The target is a type VI secretion protein from Saezia sanguinis, or possibly one domain of it. The site is a largely helical surface together with the chain's C-terminal tail, and the binder is a nanobody. All structures and binding outcomes here come from computation, not measurement.

Target sequence: MINTRLIPIALACLFASHAFADDHAIMQRGYSPAESFRNFTLSQCVANGFQQHADIQKDAQIAAGGYLEIGHYPIEAYEEAVTLSKQFLAREYRTMAGQSLTLMKCIDLYHSDELTALVEKYEYALAHPDQEHGSN

Starting nanobody: QVQLQESGGGLVQAGGSLRLSCAASGSIFSILTAGWYRQAPGKEREFVAAIKGSSRTNYADSVKGRFTISRDNAKNTVYLQMNSLKPEDTAVYYCAVFSIGGGFELYWGQGTQVTVSS

The two are predicted to dock like this:
Amino acid sequence: MINTRLIPIALACLFASHAFADDHAIMQRGYSPAESFRNFTLSQCVANGFQQHADIQKDAQIAAGGYLEIGHYPIEAYEEAVTLSKQFLAREYRTMAGQSLTLMKCIDLYHSDELTALVEKYEYALAHPDQEHGSN
Amino acid sequence: QVQLQESGGGLVQAGGSLRLSCAASGSIFSILTAGWYRQAPGKEREFVAAIKGSSRTNYADSVKGRFTISRDNAKNTVYLQMNSLKPEDTAVYYCAVFSIGGGFELYWGQGTQVTVSS
Repeated sequence: MINTRLIPIALACLFASHAFADDHAIMQRGYSPAESFRNFTLSQCVANGFQQHADIQKDAQIAAGGYLEIGHYPIEAYEEAVTLSKQFLAREYRTMAGQSLTLMKCIDLYHSDELTALVEKYEYALAHPDQEHGSN
Repeated sequence: QVQLQESGGGLVQAGGSLRLSCAASGSIFSILTAGWYRQAPGKEREFVAAIKGSSRTNYADSVKGRFTISRDNAKNTVYLQMNSLKPEDTAVYYCAVFSIGGGFELYWGQGTQVTVSS
């Protein structure tokens, strides 16, 4: 029993090491249509909200472009996401120091009921393929 | 701002060909995803074709094998080659472009009429 159990334990440790290498390959794994759409929404919110910070803006634009590239929803979905992010960025968040809290606005957008409603709308459209729409 | 100008529409006999162009001008850095849509009188606007930044393409079933979308990034222009045209293809054709010009924005053209006579 000891040798048999040690052999499985050693294989499990090797699989655990391989699993940590798989964590580094997470960037090669696909997001679901909904996940990539939420990631697009967050990324372009940051890009639009930090336009005065060129390095941050550029990084966020590249991320948003990547999530758009692998996206599956119709182009109209991404238009609605941009419109929604502008609405969140226009909200007033007050601090004692006058900070804009732009990142918090984008995180609130990511978790918002409004964004979830968009996801549900376009997941419904994907599940009913007799509707005319292009995958993005 | 960014403006889209469609061109290349017109009257053509069934079985003929047209090439539509959509030129983007103004404060534009790059076209990310672009597409063509069409609207016939009394009908809803419908998807025709899309092209992504990677040049991957998608087509509505009604146009597959007859239409080809392409892009020229140096000219900020998107094309729709329409072959084997049918009377059912008669519509106003609209270009749509997602682009970075100061943020992420979707732009729509004013449309170009395509009329296919039987």

Numbering is sequential along each chain, not by an antibody scheme. Every change is made to the nanobody, on top of the running best, which is initially the starting design.

Problem: Is changing Arg56 to Trp and Leu106 to Phe predicted to favour binding?

Solution: No, it is strongly unfavourable. Arg56 in CDR2 hydrogen-bonds to the backbone of target Glu69, and Leu106 in CDR3 rests against target Ile75 and Glu79. The variant cannot be placed reliably, and either aromatic replacement may be responsible.

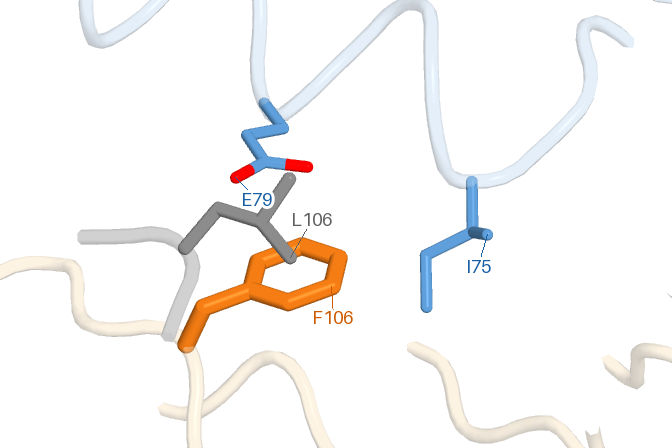
Leu106 to Phe beside target Ile75 and Glu79, with the old side chain gray, the new one orange and target residues blue. These views use one predicted model apiece and draw its polar contacts as dashes; the description keeps to bonds found in a majority of the models.

Problem: Do Gly53 to Arg and Asn58 to Lys, both in CDR2, bring about stronger predicted binding?

Solution: Yes, and this becomes the running best. Arg53 keeps the backbone hydrogen bond to target Glu69. Asn58 only grazes target Ser135, and Lys58 finds no lasting partner. Added positive charge may suit the acidic Glu69, but no new contact explains the gain.

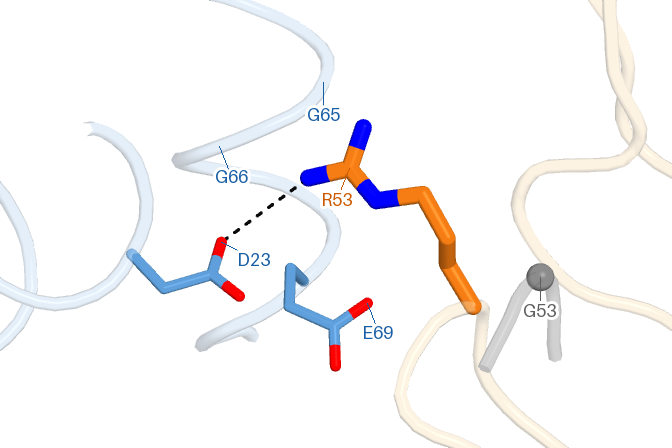
Gly53 to Arg, with target Asp23, Gly65, Gly66 and Glu69.

Problem: Is the variant with Phe98 to Ile and Glu105 to Trp predicted to bind more tightly?

Solution: No, less tightly. Phe98 in CDR3 fills a hydrophobic patch of target Phe40, Leu68, Ile75, Tyr78 and Val82, whereas Ile reaches only Leu68 and Ile75. Trp105 gives up a salt bridge with target Lys86, and the nanobody shifts. Either loss could matter.

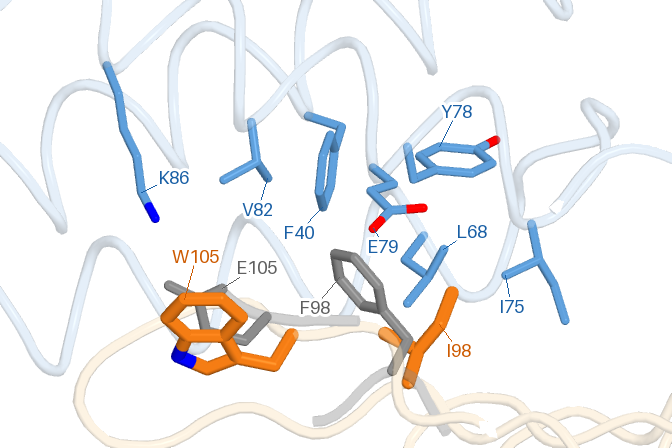
Phe98 to Ile and Glu105 to Trp, with target residues including Phe40, Tyr78 and Lys86.

Problem: Evaluate Phe98 to Leu with Gly101 to Ser: a better, worse or equivalent predicted binder?

Solution: Worse. Leu98 also retains only target Leu68 and Ile75, and the nanobody's Phe104 loses target Gln61. Position 101 has no lasting contact either way, so the smaller side chain at 98 is the likelier cause.

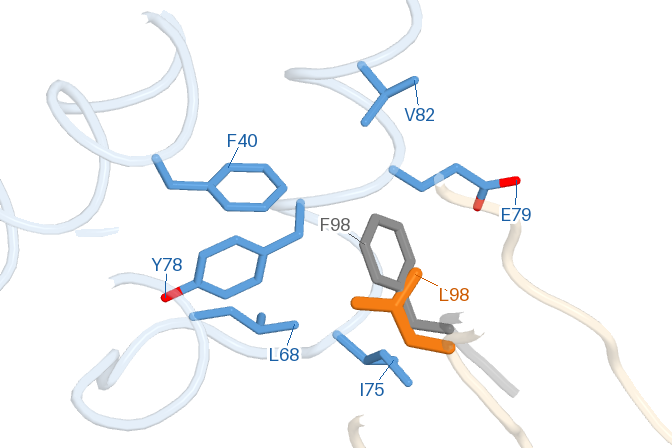
Phe98 to Leu, with target Phe40, Leu68, Ile75, Tyr78 and Val82.

Problem: Would Arg53 to Ser with Ser54 to Gly be favourable for predicted binding?

Solution: No, unfavourable. Both backbones still bond to target Glu69, while the side-chain hydrogen bond to it moves from position 54 to 53. The lost charge or glycine's flexibility may account for the decline.

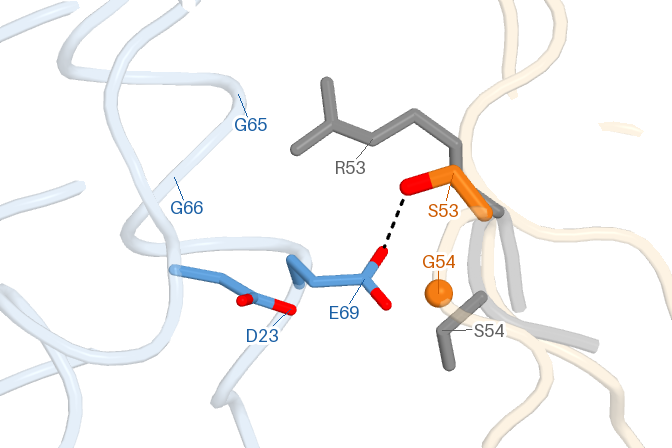
Arg53 to Ser and Ser54 to Gly, with target Asp23, Gly65, Gly66 and Glu69.

Problem: Do Arg53 to Pro and Phe104 to Gly strengthen predicted binding?

Solution: No, it weakens sharply, and no dependable complex emerges. Proline lacks the backbone NH that could donate a hydrogen bond to target Glu69. Glycine removes the CDR3 ring lying against target Phe40, Gln44, Gln61 and Ala64.

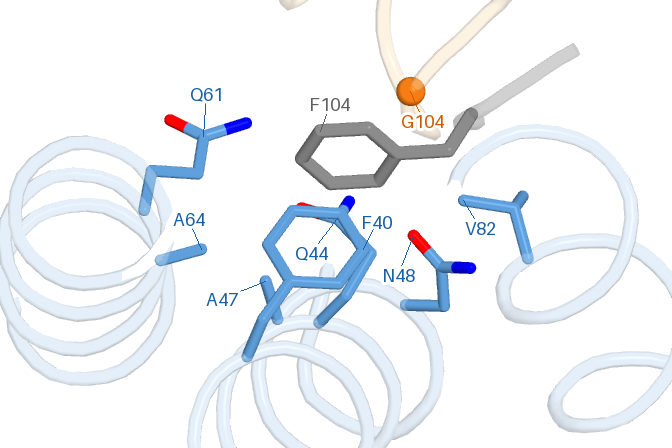
Phe104 to Gly, with target residues including Phe40, Gln44, Gln61 and Ala64.

Problem: Does the variant with Phe98 to Tyr and Gly103 to Val bind more tightly in the model?

Solution: No, far less tightly. Tyr98 hydrogen-bonds to the backbone of target Glu79 but loses Phe40 and Val82. Val103, like the glycine, only brushes the target. New hydrogen bonds form elsewhere, but a hydroxyl may suit this greasy patch poorly, or valine may strain CDR3.

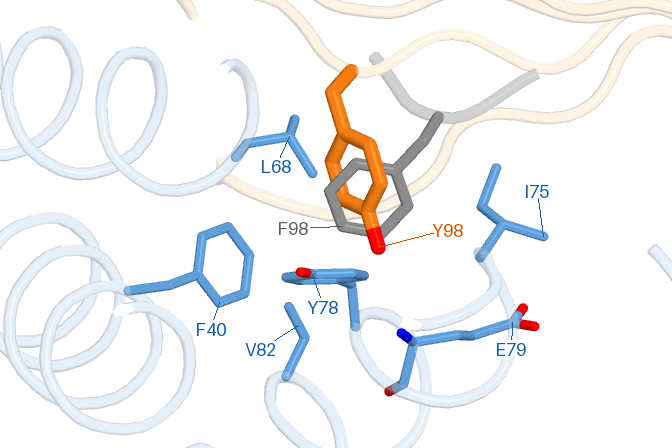
Phe98 to Tyr, with target Phe40, Tyr78, Glu79 and Val82.

Problem: Evaluate Lys52 to Leu with Arg53 to Ile: better, worse or equivalent in predicted binding?

Solution: Much worse, with no trustworthy placement. Lys52 lies against target Glu69 and hydrogen-bonds to the backbone of Glu69 and Gly71, which leucine's side chain cannot do. Together the changes strip positive charge from beside an acidic residue.

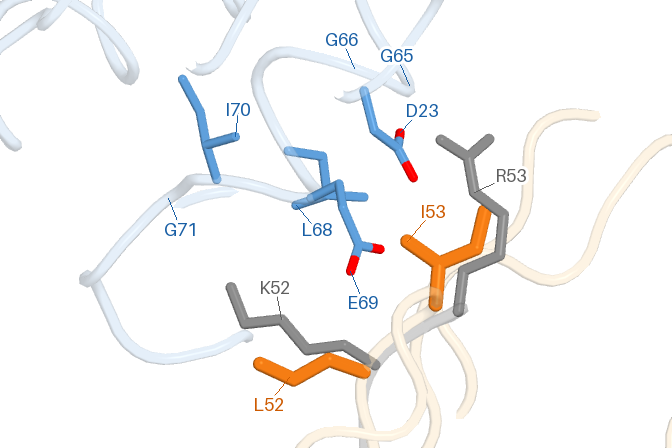
Lys52 to Leu and Arg53 to Ile, overlaid on the earlier pose, with target Leu68, Glu69, Ile70 and Gly71.

Problem: Are Ser55 to Gly and Ile100 to Leu expected to favour binding?

Solution: Yes, and both are carried forward. Position 55 stays clear of the target, and Leu100 leans on target Gln61 as Ile did. The nanobody even loses Lys52's bond to the Glu69 backbone and Glu105's salt bridge to Lys86, so the contacts leave the gain unexplained.

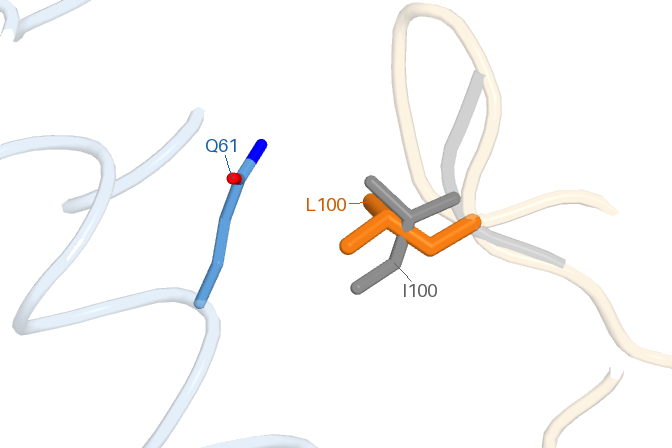
Ile100 to Leu, beside target Gln61.

Problem: Do Ser54 to Gly and Phe98 to Leu yield stronger predicted binding?

Solution: No, much weaker. Gly54 loses the side-chain hydrogen bond to target Glu69, and Leu98 lets go of target Phe40 and Ile75. The salt bridge from Glu105 to target Lys86 returns but evidently cannot compensate.

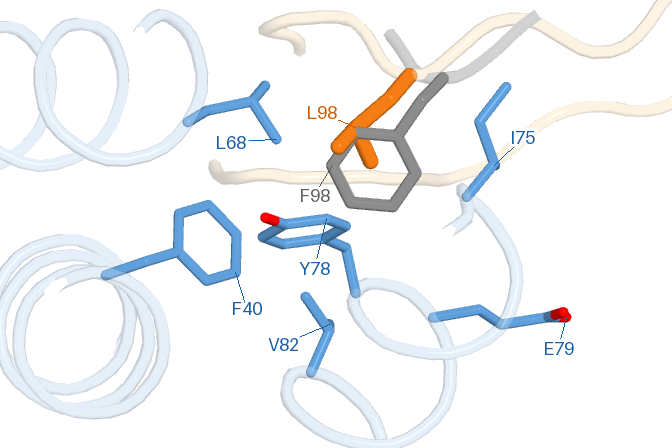
Phe98 to Leu, with target Phe40, Leu68, Ile75 and Tyr78.

Problem: Is the variant with Thr33 to Phe and Gly101 to Ser modelled to bind more tightly?

Solution: Yes, and it becomes the running best. In CDR1, Thr33 touches target Ile75, while the larger Phe also reaches Asn136 in the tail. The nanobody shifts: Arg53 loses its bond to target Glu69, but Lys52 regains that residue's backbone and meets Asn136. Ser101 has no lasting partner, making the ring the more plausible contributor.

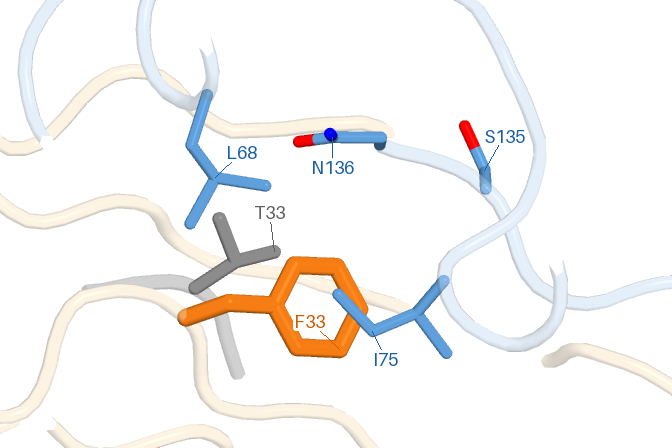
Thr33 to Phe, with target Leu68, Ile75, Ser135 and Asn136.

Problem: Evaluate Ile28 to Thr with Ile31 to Leu: is the predicted binder better, worse or equivalent?

Solution: Far worse. Neither CDR1 position holds the target before or after, although framework Tyr37 loses target Gly134. The contacts hardly explain so large a drop; these isoleucines may support the loop's shape.

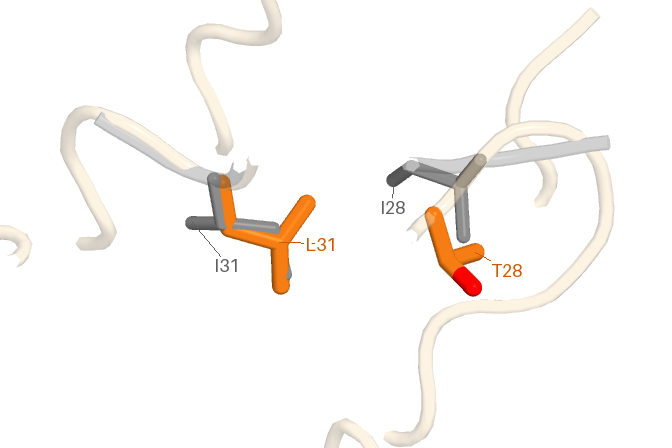
Ile28 to Thr and Ile31 to Leu, with the old binder overlaid on the new pose and no target residue near enough to draw.

Problem: Would Phe33 to Ile with Gly103 to Leu be favourable in the prediction?

Solution: No, unfavourable. Ile33 keeps target Ile75 and trades Asn136 for Leu68. Leu103 lies against target Asn48 and Gln51 but forfeits glycine's backbone hydrogen bond to Asn48. The nanobody's Tyr37 and Lys52 also lose contacts with the tail.

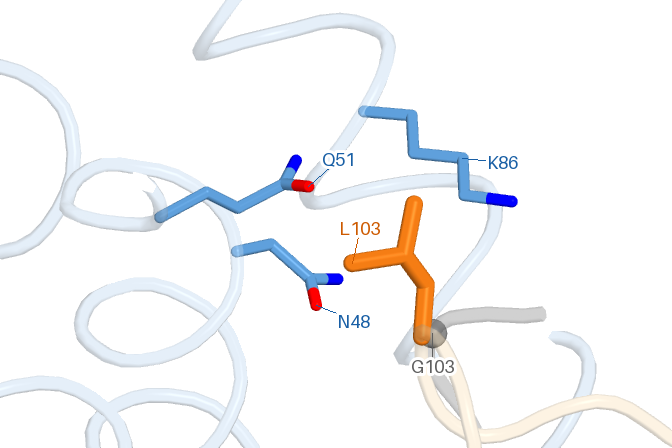
Gly103 to Leu, with target Asn48, Gln51 and Lys86.

Problem: Do Phe33 to Met and Lys52 to Ser produce stronger predicted binding?

Solution: No, it weakens, and the nanobody shifts. Met33 retains only target Ile75. Lys52 bonds to target Asn136 and the backbone of Leu68, Glu69 and Gly71, whereas the short serine bonds only to Glu69. Losing that network probably contributes.

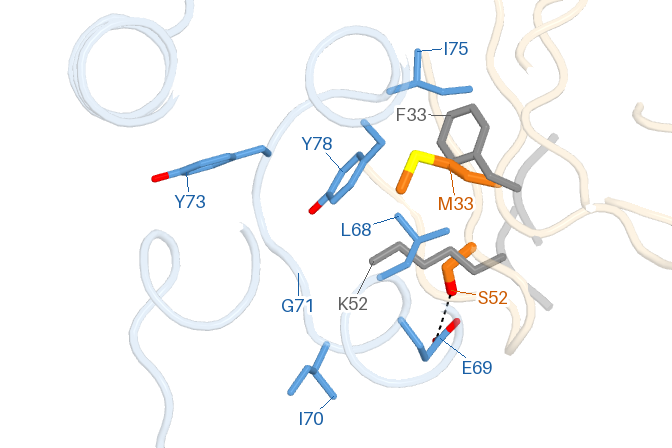
Phe33 to Met and Lys52 to Ser, with target Leu68, Glu69, Gly71 and Ile75.

Problem: Is the variant with Ser30 to Ile and Glu105 to Ala predicted to bind more tightly?

Solution: No, about as tightly, so the running best stands. Neither position engages the target steadily, before or after. The nanobody shifts and exchanges some contacts, but Glu105 appears dispensable here.

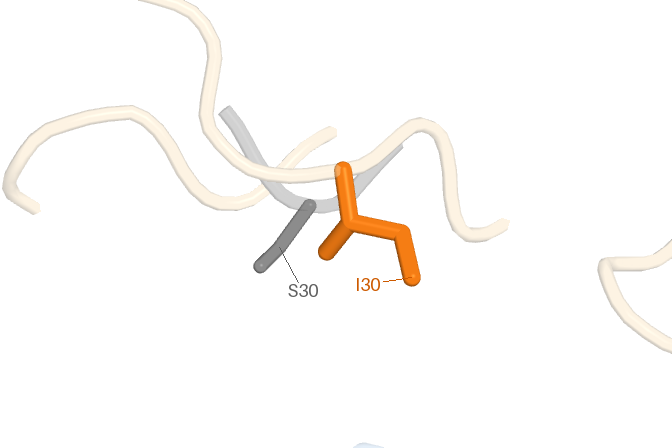
Ser30 to Ile, with no target residue near enough to draw.

Problem: Evaluate Gly103 to Arg with Phe104 to Ser: better, worse or equivalent as a predicted binder?

Solution: Much worse. Arg103 loses the backbone bond to target Asn48 and brings positive charge near target Lys86. Ser104 hydrogen-bonds to target Gln44 but abandons the ring's broad packing. Repulsion and lost burial may both count.

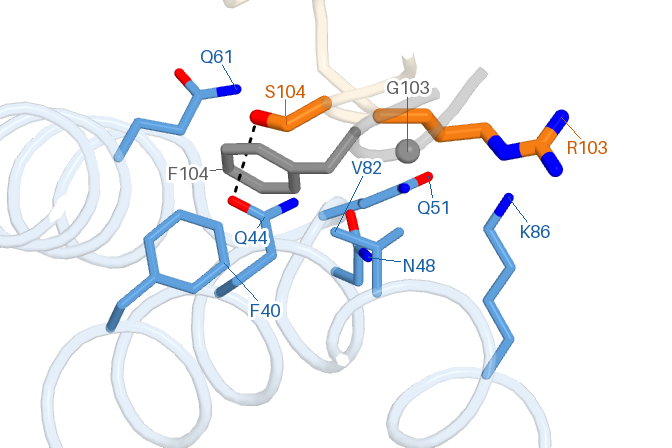
Gly103 to Arg and Phe104 to Ser, with target Phe40, Gln44, Asn48 and Lys86.

Problem: Are Phe33 to Leu and Ser101 to Thr predicted to favour binding?

Solution: They are about neutral and are not kept. As the nanobody shifts, Leu33 holds target Ile75 and swaps Asn136 for Tyr78, while position 101 remains unengaged. Hydrophobic packing may offset the lost tail contacts.

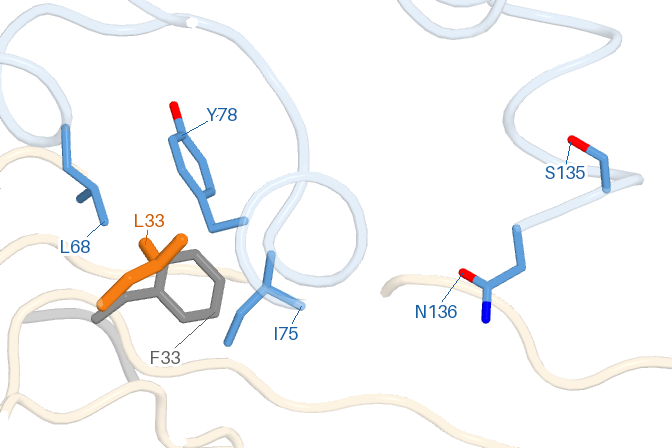
Phe33 to Leu, with target Ile75, Tyr78 and Asn136.

The overall best design carries Thr33 to Phe, Gly53 to Arg, Ser55 to Gly, Asn58 to Lys, Ile100 to Leu and Gly101 to Ser. It is predicted to bind far better than the start, with a confidently modelled interface.

Final nanobody: QVQLQESGGGLVQAGGSLRLSCAASGSIFSILFAGWYRQAPGKEREFVAAIKRSGRTKYADSVKGRFTISRDNAKNTVYLQMNSLKPEDTAVYYCAVFSLSGGFELYWGQGTQVTVSS

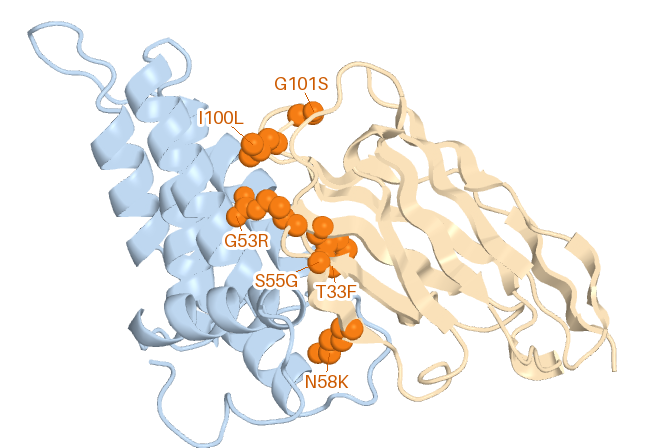
The whole final complex, target pale blue and nanobody pale orange, with side chains that differ from the start as orange spheres.

Because the changes come in pairs, lessons about single positions are inferences. The predictions favour phenylalanine at nanobody positions 98 and 104, the first covering target Phe40, Leu68, Ile75 and Tyr78, the second Phe40, Gln44, Gln61 and Ala64. Around them they favour leucine at 32, 100 and 106, Phe or Leu at 33 against target Ile75, and glycine at 103 beside target Asn48.

Near target Glu69 they favour hydrogen-bond donors and positive charge: Lys52, Arg53 and Ser54. The nanobody's Tyr37, Phe47 and Lys58 hold the target's tail. The predictions argue against smaller or more polar residues at 98 and 104, bulk or positive charge at 103, hydrophobic replacements at 52 and 53, and assuming that Ile28 and Ile31 are free to change because they lack target contacts.